Q: A lone tyrosine is the only aromatic residue in this site on a plasmid-related protein from Bacillus. What suits a nanobody aimed there?

Target: MTANKKKIVNKPTVVAKLPQIIIDTYNLTCTSNDVKMFPGFIKHVKKQHPGIYEKYSSHIKDIVEHPDYVGQNPKEPNSVELVKILNDHILIAIKLDPSGYLFLSTMFDLKNGPAKIQRRLNSGRLIAYKDLLS

Starting nanobody: QVQLQESGGGLVQPGGSLRLSCAASGSISRIFNMGWYRQAPGKQREQVATIRESGSTYYADSVKGRFTISRDNAKNTVYLQMNSLKPEDTAVYYCNALARLDDGLVRQSWGQGTQVTVSS

A model of the two together, with the target as the first chain:
């Protein structure tokens, strides 16, 4: 494979802008609020969460820019989790690369969504996005 | 903006106890939650205990029954009473808070950490 083909195959696209209030709340030291999607994200979601990318890829921008809940996986301090209630309870994880860009890490349906969300609200892992706004 | 100051770490023998303190200072109008996380060398940071504004608490399975989180609202301070300590509890313990500032902005803040060492 030529170098140009390899660059094209691995080139990310900007798919959303992470709201500045989320960046500020969790102290993400990113150089831009652009959220990049790499081909590896698509492959990962299709393999690990069959059907989810096909069903929800068109909602990624809305989930990132208008989530219902936001939080942080305590094991991943340079990341945020965004949850939106659609037909399913979709979680998108966004990570901060050490070079300063934000990228989609994974997307999946929360198993037992309502109960899982409530448990994470109770532990403080999630907060209602509206509470950041007000 | 929110400053978190941990204290109370140290060296202790297995079976011993320590009490950690974390005082939040700054122009804080509301604290949504405060809690403790820990990180051992070469391992991922893990949540230990959290206390919410309502007073409800969360504990990691590995510490349930041994650790107790409590809060003094007048001082914006949380405490972690750690009993029956094990070598596996050895880590840097970090205080964490999610708070609204007087200017209306919300911030998650971390302390600098305090070392807890449990050695026989």
């Amino acid at each position: 494979m030529t170098a140009n083909k390899k660059k094209i195959v691995n080139k990310p696209t900007v798919v959303a802008k992470l709201p500045q209030i989320i960046i500020d709340t969790y102290n993400l030291t990113c150089t831009s609020n652009d959220v990049k999607m790499f081909p590896g994200f698509i492959k990962h979601v299709k393999k690990q969460h069959p059907g989810i990318y096909e069903k929800y890829s068109s909602h990624i921008k809305d989930i990132v820019e208008h989530p219902d809940y936001v939080g942080q996986n305590p094991k991943e301090p340079n990341s945020v989790e965004l949850v939106k209630i659609l037909n399913d309870h979709i979680l998108i994880a966004i990570k901060l690369d050490p070079s300063g860009y934000l990228f989609l890490s994974t997307m999946f349906d929360l198993k037992n969504g309502p109960a899982k969300i409530q448990r994470r609200l109770n532990s403080g892992r999630l907060i209602a996005y509206k509470d950041l706004l007000s | 903006q929110v400053q978190l100051q941990e204290s109370g770490g140290g060296l202790v023998q297995p079976g011993g106890s320590l009490r950690l303190s974390c005082a939040a200072s700054g122009s804080i109008s509301r604290i949504f939650n405060m809690g403790w996380y820990r990180q051992a060398p070469g391992k991922q940071r893990e949540q230990v205990a959290t206390i919410r504004e309502s007073g409800s608490t969360y504990y990691a399975d590995s510490v349930k029954g041994r650790f107790t989180i409590s809060r003094d609202n007048a001082k914006n301070t949380v405490y972690l009473q750690m009993n029956s300590l094990k070598p596996e509890d050895t880590a840097v313990y970090y205080c964490n808070a999610l708070a609204r500032l007087d200017d209306g902005l919300v911030r998650q803040s971390w302390g600098q950490g305090t070392q807890v060492t449990v050695s026989s």

A: Every structure and binding effect here is inferred by computation, not observed. Numbering is sequential along each chain, not by an antibody scheme. Substitutions are always in the binder, and their contact partners are the target's.

Q: In CDR2, R52 hydrogen-bonds to the target's L121 backbone and to N122, which it also rests against. What does R52K do?

A: Predicted affinity falls sharply, and no reliable binding pose emerges. Lysine keeps the charge, so arginine's broad, hydrogen-bonding guanidinium group probably matters.

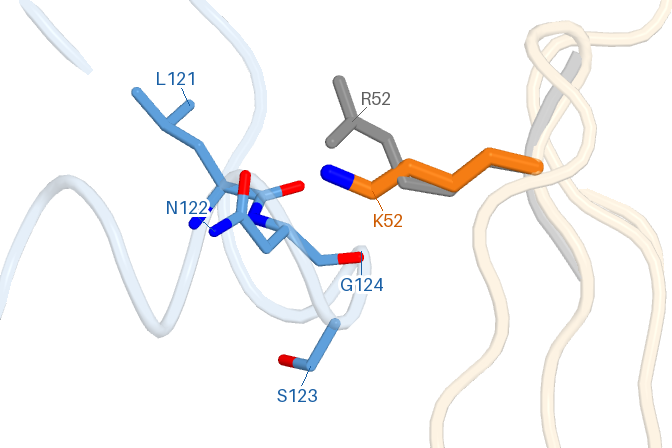
R52K overlaid on the earlier pose by target L121, N122, S123 and G124, with the old side chain gray, the new orange and the target blue. The close-ups each come from a single predicted structure, whose polar contacts are dashed; a bond that most other predictions lack is treated as absent in the text.

Q: Nearby S56 has no steady target contact. What about S56G?

A: It underperforms the start in silico. Binder R52 trades its bond to the L121 backbone for one to the N122 backbone, and binder R107 gains one to the D24 backbone. Glycine may loosen CDR2.

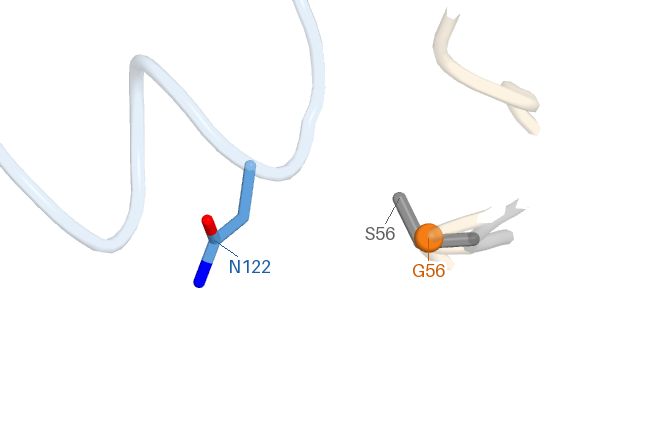
S56G beside target N122.

Q: Y58 lies against target S123, while R100 in CDR3 bonds to the D131 and S134 backbones. How does Y58T with R100F fare?

A: It brings a large predicted loss. The model cannot place the binder with confidence; losing either tyrosine's ring or arginine's hydrogen bonds could explain that.

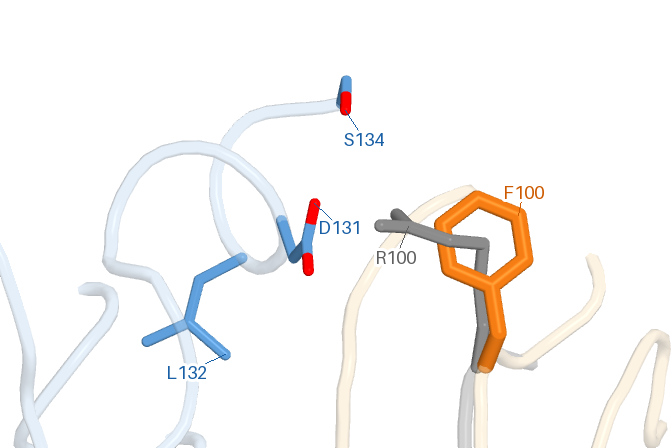
R100F overlaid on the earlier pose by target D131, L132 and S134.

Q: F32 in CDR1 and L98 in CDR3 both touch target I127. And F32D with L98Y?

A: This design is much less likely to bind, by the model, and its pose is uncertain. Aspartate may put charge against a hydrophobic surface, or tyrosine may crowd it.

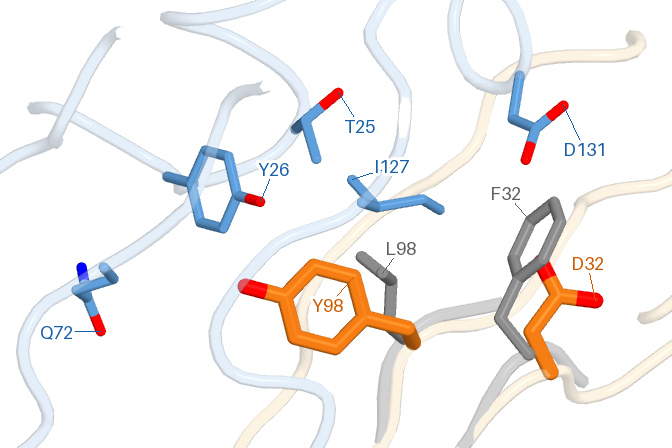
L98Y and F32D overlaid on the earlier pose by target T25, Y26, Q72, I127 and D131.

Q: Q108 in CDR3 touches target Y26, bonds to Q72, and holds T25 and N27 through its backbone. What if Q108L accompanies Y58N, at the S123 contact?

A: Predicted affinity drops steeply, with no dependable pose. Either the lost ring or the lost Q72 bond might be responsible.

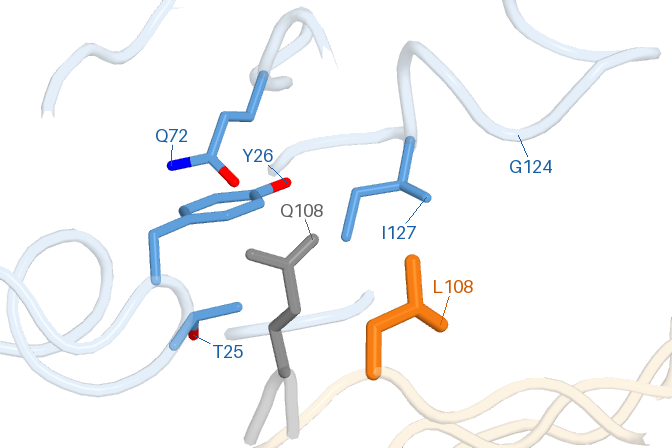
Q108L with target T25, Y26, Q72, G124 and I127.

Q: Back at S56, which lacks a steady partner, what does S56E do?

A: It gives a predicted gain and becomes the best design so far. E56 touches and hydrogen-bonds to target N122, probably because glutamate reaches an amide that serine cannot.

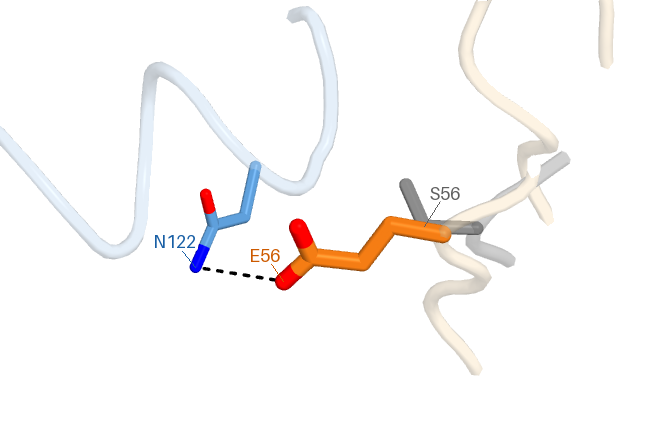
S56E beside target N122.

Q: With E56 carried forward, R52 touches and bonds to target L121 and N122. How does R52K fare here?

A: It again underperforms badly in silico, leaving no trustworthy pose. E56 apparently cannot make up for the arginine.

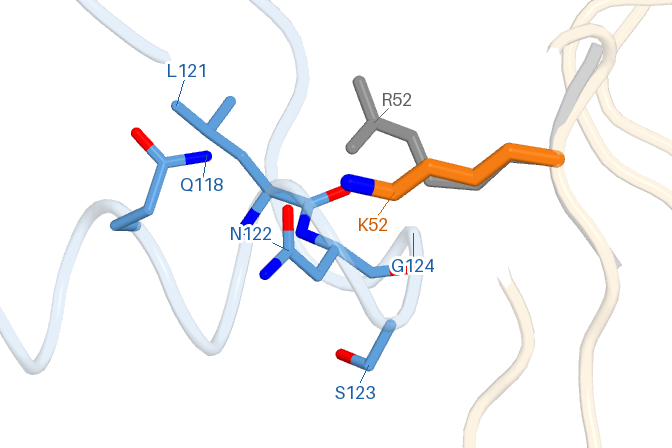
R52K overlaid on the earlier pose by target Q118, L121, N122, S123 and G124.

Q: V106 in CDR3 touches target T25 and L132, and its backbone bonds to T25. What about V106H with R100K, at the D131 and S134 bonds?

A: The predicted loss is large, and the binder's placement is unresolved. Histidine may fit valine's space poorly, or lysine may fail to bridge the backbone carbonyls.

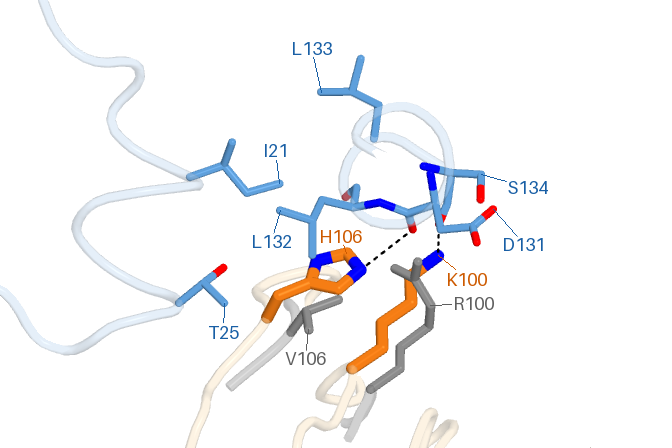
V106H and R100K with target I21, T25, D131, L132, L133 and S134.

Q: T50 in CDR2 bonds to the target's S123 backbone and, like Y58, touches that serine. What follows from T50A with Y58I?

A: Predicted affinity falls. Both still touch S123 and I58 reaches R119, but the T50 bond disappears. Elsewhere, binder N33 and Q47 gain contacts, while R52 and R107 lose packing. The missing hydroxyl or ring may outweigh the gains.

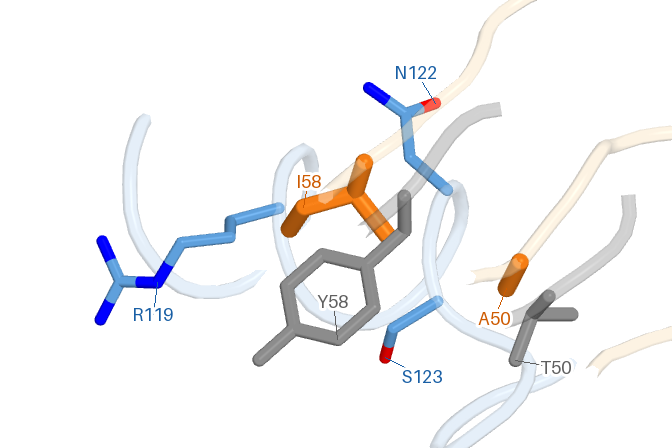
Y58I and T50A with target R119, N122 and S123.

Q: And Y58V alone, at that S123 contact?

A: By the model, binding is far less likely, with no settled pose. A short, branched side chain probably cannot cover this helix as a ring does.

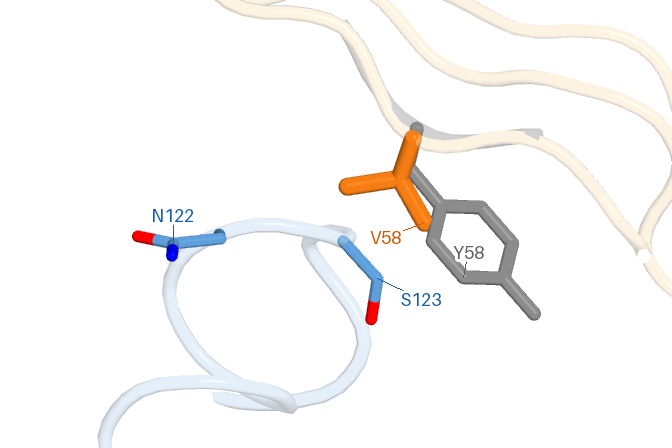
Y58V overlaid on the earlier pose by target N122 and S123.

Q: N33 in CDR1 only grazes target G124, while Q108 engages T25, Y26 and Q72. What about N33F with Q108L?

A: The pair outperforms the best design so far in silico, and both are kept. F33 lies against G124. L108 loses the Q72 bond, retains T25 and Y26, and bonds to N27 through its backbone. Binder Q47 and Y58 add packing against S123 and N122, respectively. Better nonpolar coverage may help, though neither substitution can be credited alone.

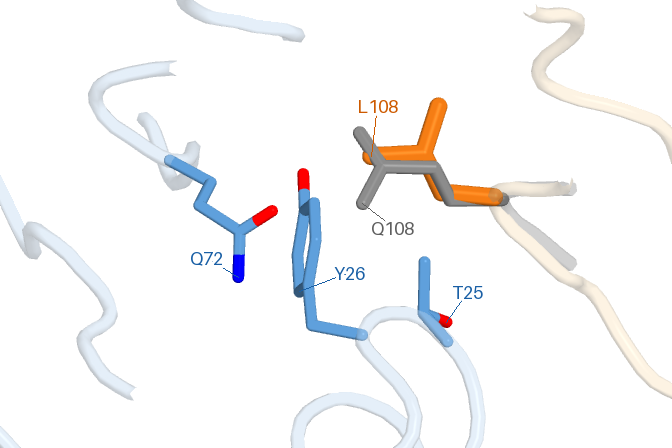
Q108L with target T25, Y26 and Q72.

Q: R30 in CDR1 just brushes target D131 and S134. Does R30K matter?

A: Predicted affinity is essentially unchanged, so R30 stays. K30 has no lasting contact, suggesting a peripheral position.

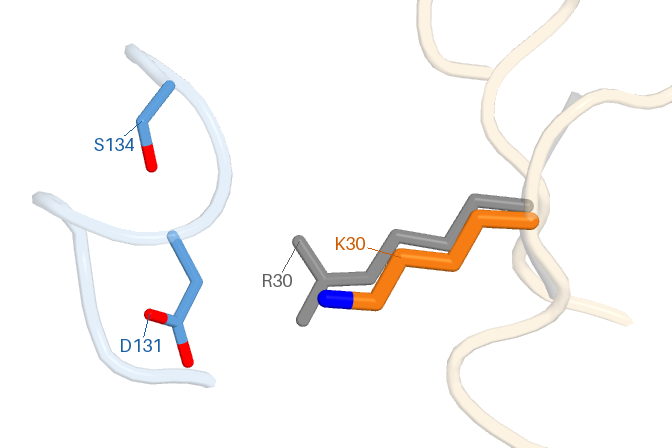
R30K near target D131 and S134.

Q: D103 in CDR3 has no steady partner. What happens with D103S?

A: Predicted affinity rises, making this the best design so far. S103 has no steady partner either, but binder L105 now meets target D24. Removing a negative charge might suit this acidic neighborhood or reshape the loop; the contacts do not settle it.

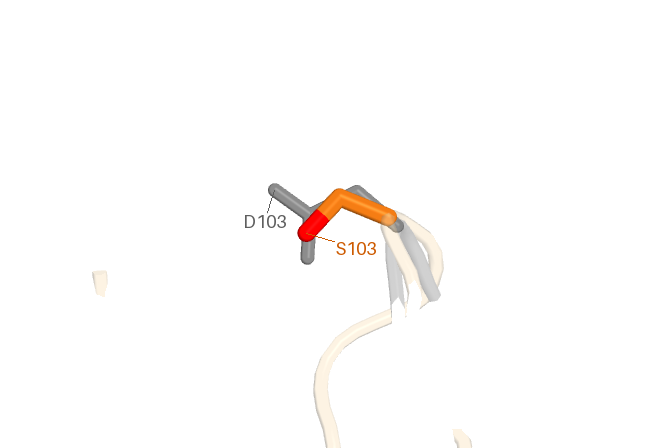
D103S, with no target residue close enough to draw.

Q: R100 now bonds to the target's D131 and L132 backbones. What about R100L alone?

A: A large predicted loss follows. L100 only skims S134, while binder F32 loses I127 and binder Y58 loses N122. Leucine's side chain cannot donate hydrogen bonds, so an anchor at this helix end is probably gone.

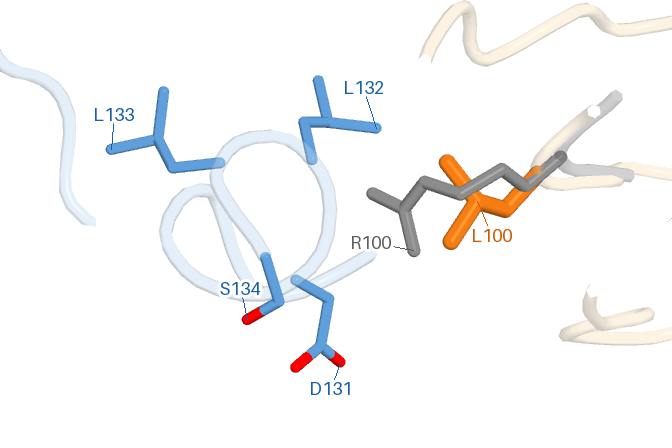
R100L with target D131, L132, L133 and S134.

Q: L105 touches target D24, while L108 touches Y26 and pairs backbones with T25. How does L105G with L108I do?

A: It underperforms heavily in silico. G105 loses D24, whereas I108 keeps those contacts and adds a backbone bond to N27. Lost packing and a floppier loop are plausible causes, but isoleucine's branching could contribute.

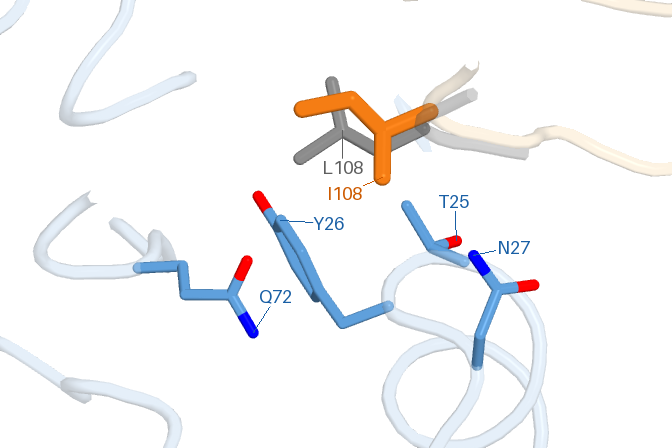
L108I with target T25, Y26, N27 and Q72.

Q: Y58 now covers target N122 and S123, and the V106 backbone bonds to T25. What about Y58R with V106T?

A: The model makes binding much less likely and finds no convincing pose. Losing the ring fits the earlier pattern, although threonine's polarity may also cost something.

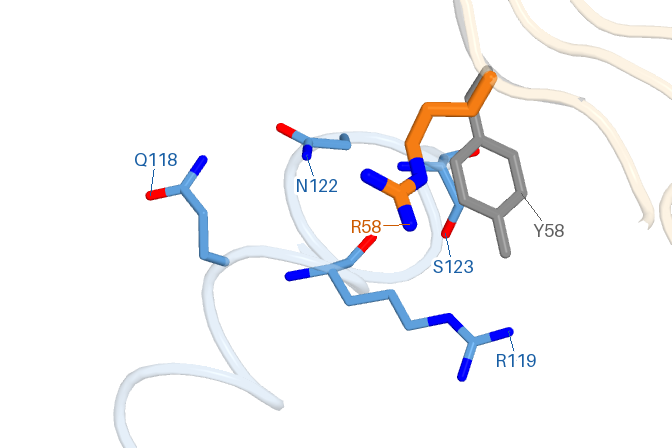
Y58R overlaid on the earlier pose by target Q118, R119, N122 and S123.

Q: And Y58F, over the same N122 and S123?

A: Predicted affinity holds about level, so Y58 stays. F58 keeps those contacts and adds R119, while binder V106 gains packing against T25. The ring seems to matter more than its hydroxyl.

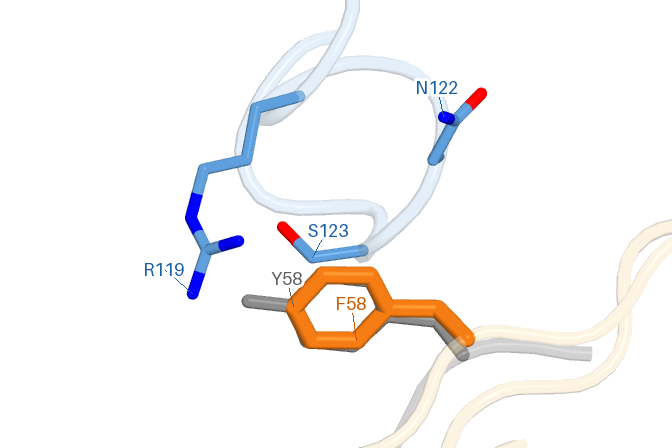
Y58F with target R119, N122 and S123.

Q: Which design is best overall?

A: The one carrying N33F, S56E, D103S and Q108L. It far outperforms the start in silico, with a confidently predicted interface.

Its sequence: QVQLQESGGGLVQPGGSLRLSCAASGSISRIFFMGWYRQAPGKQREQVATIRESGETYYADSVKGRFTISRDNAKNTVYLQMNSLKPEDTAVYYCNALARLDSGLVRLSWGQGTQVTVSS

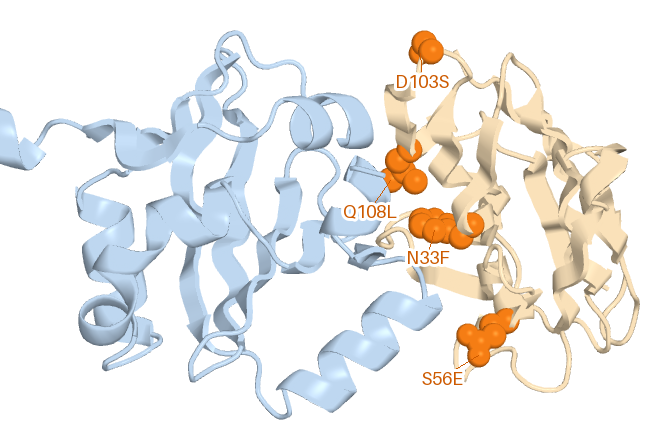
The final complex, with the target pale blue, the binder pale orange and side chains that differ from the start as orange spheres.

Q: What does this target want from a binder?

A: The predictions favor arginine at binder positions 52 and 100, donating hydrogen bonds to the target backbone at L121 and at D131 and L132. They also favor an aromatic ring at 58 over target N122 and S123, with binder T50 bonding alongside.

Nonpolar side chains supply much of the rest: binder F32 and L98 against I127, L105 against D24, and F33 and L108, favored as a pair, against G124 and Y26. The backbones at 106 and 108 pair with target T25. Glutamate at 56 and serine at 103 are favored too, although neither holds a steady contact in the final complex.

The predictions argue against lysine at 52, glycine at 56, valine at 58 and leucine at 100. Aspartate at 32, tyrosine at 98, glycine at 105, polar residues at 106 and isoleucine at 108 are also suspect, but that evidence comes only from paired substitutions.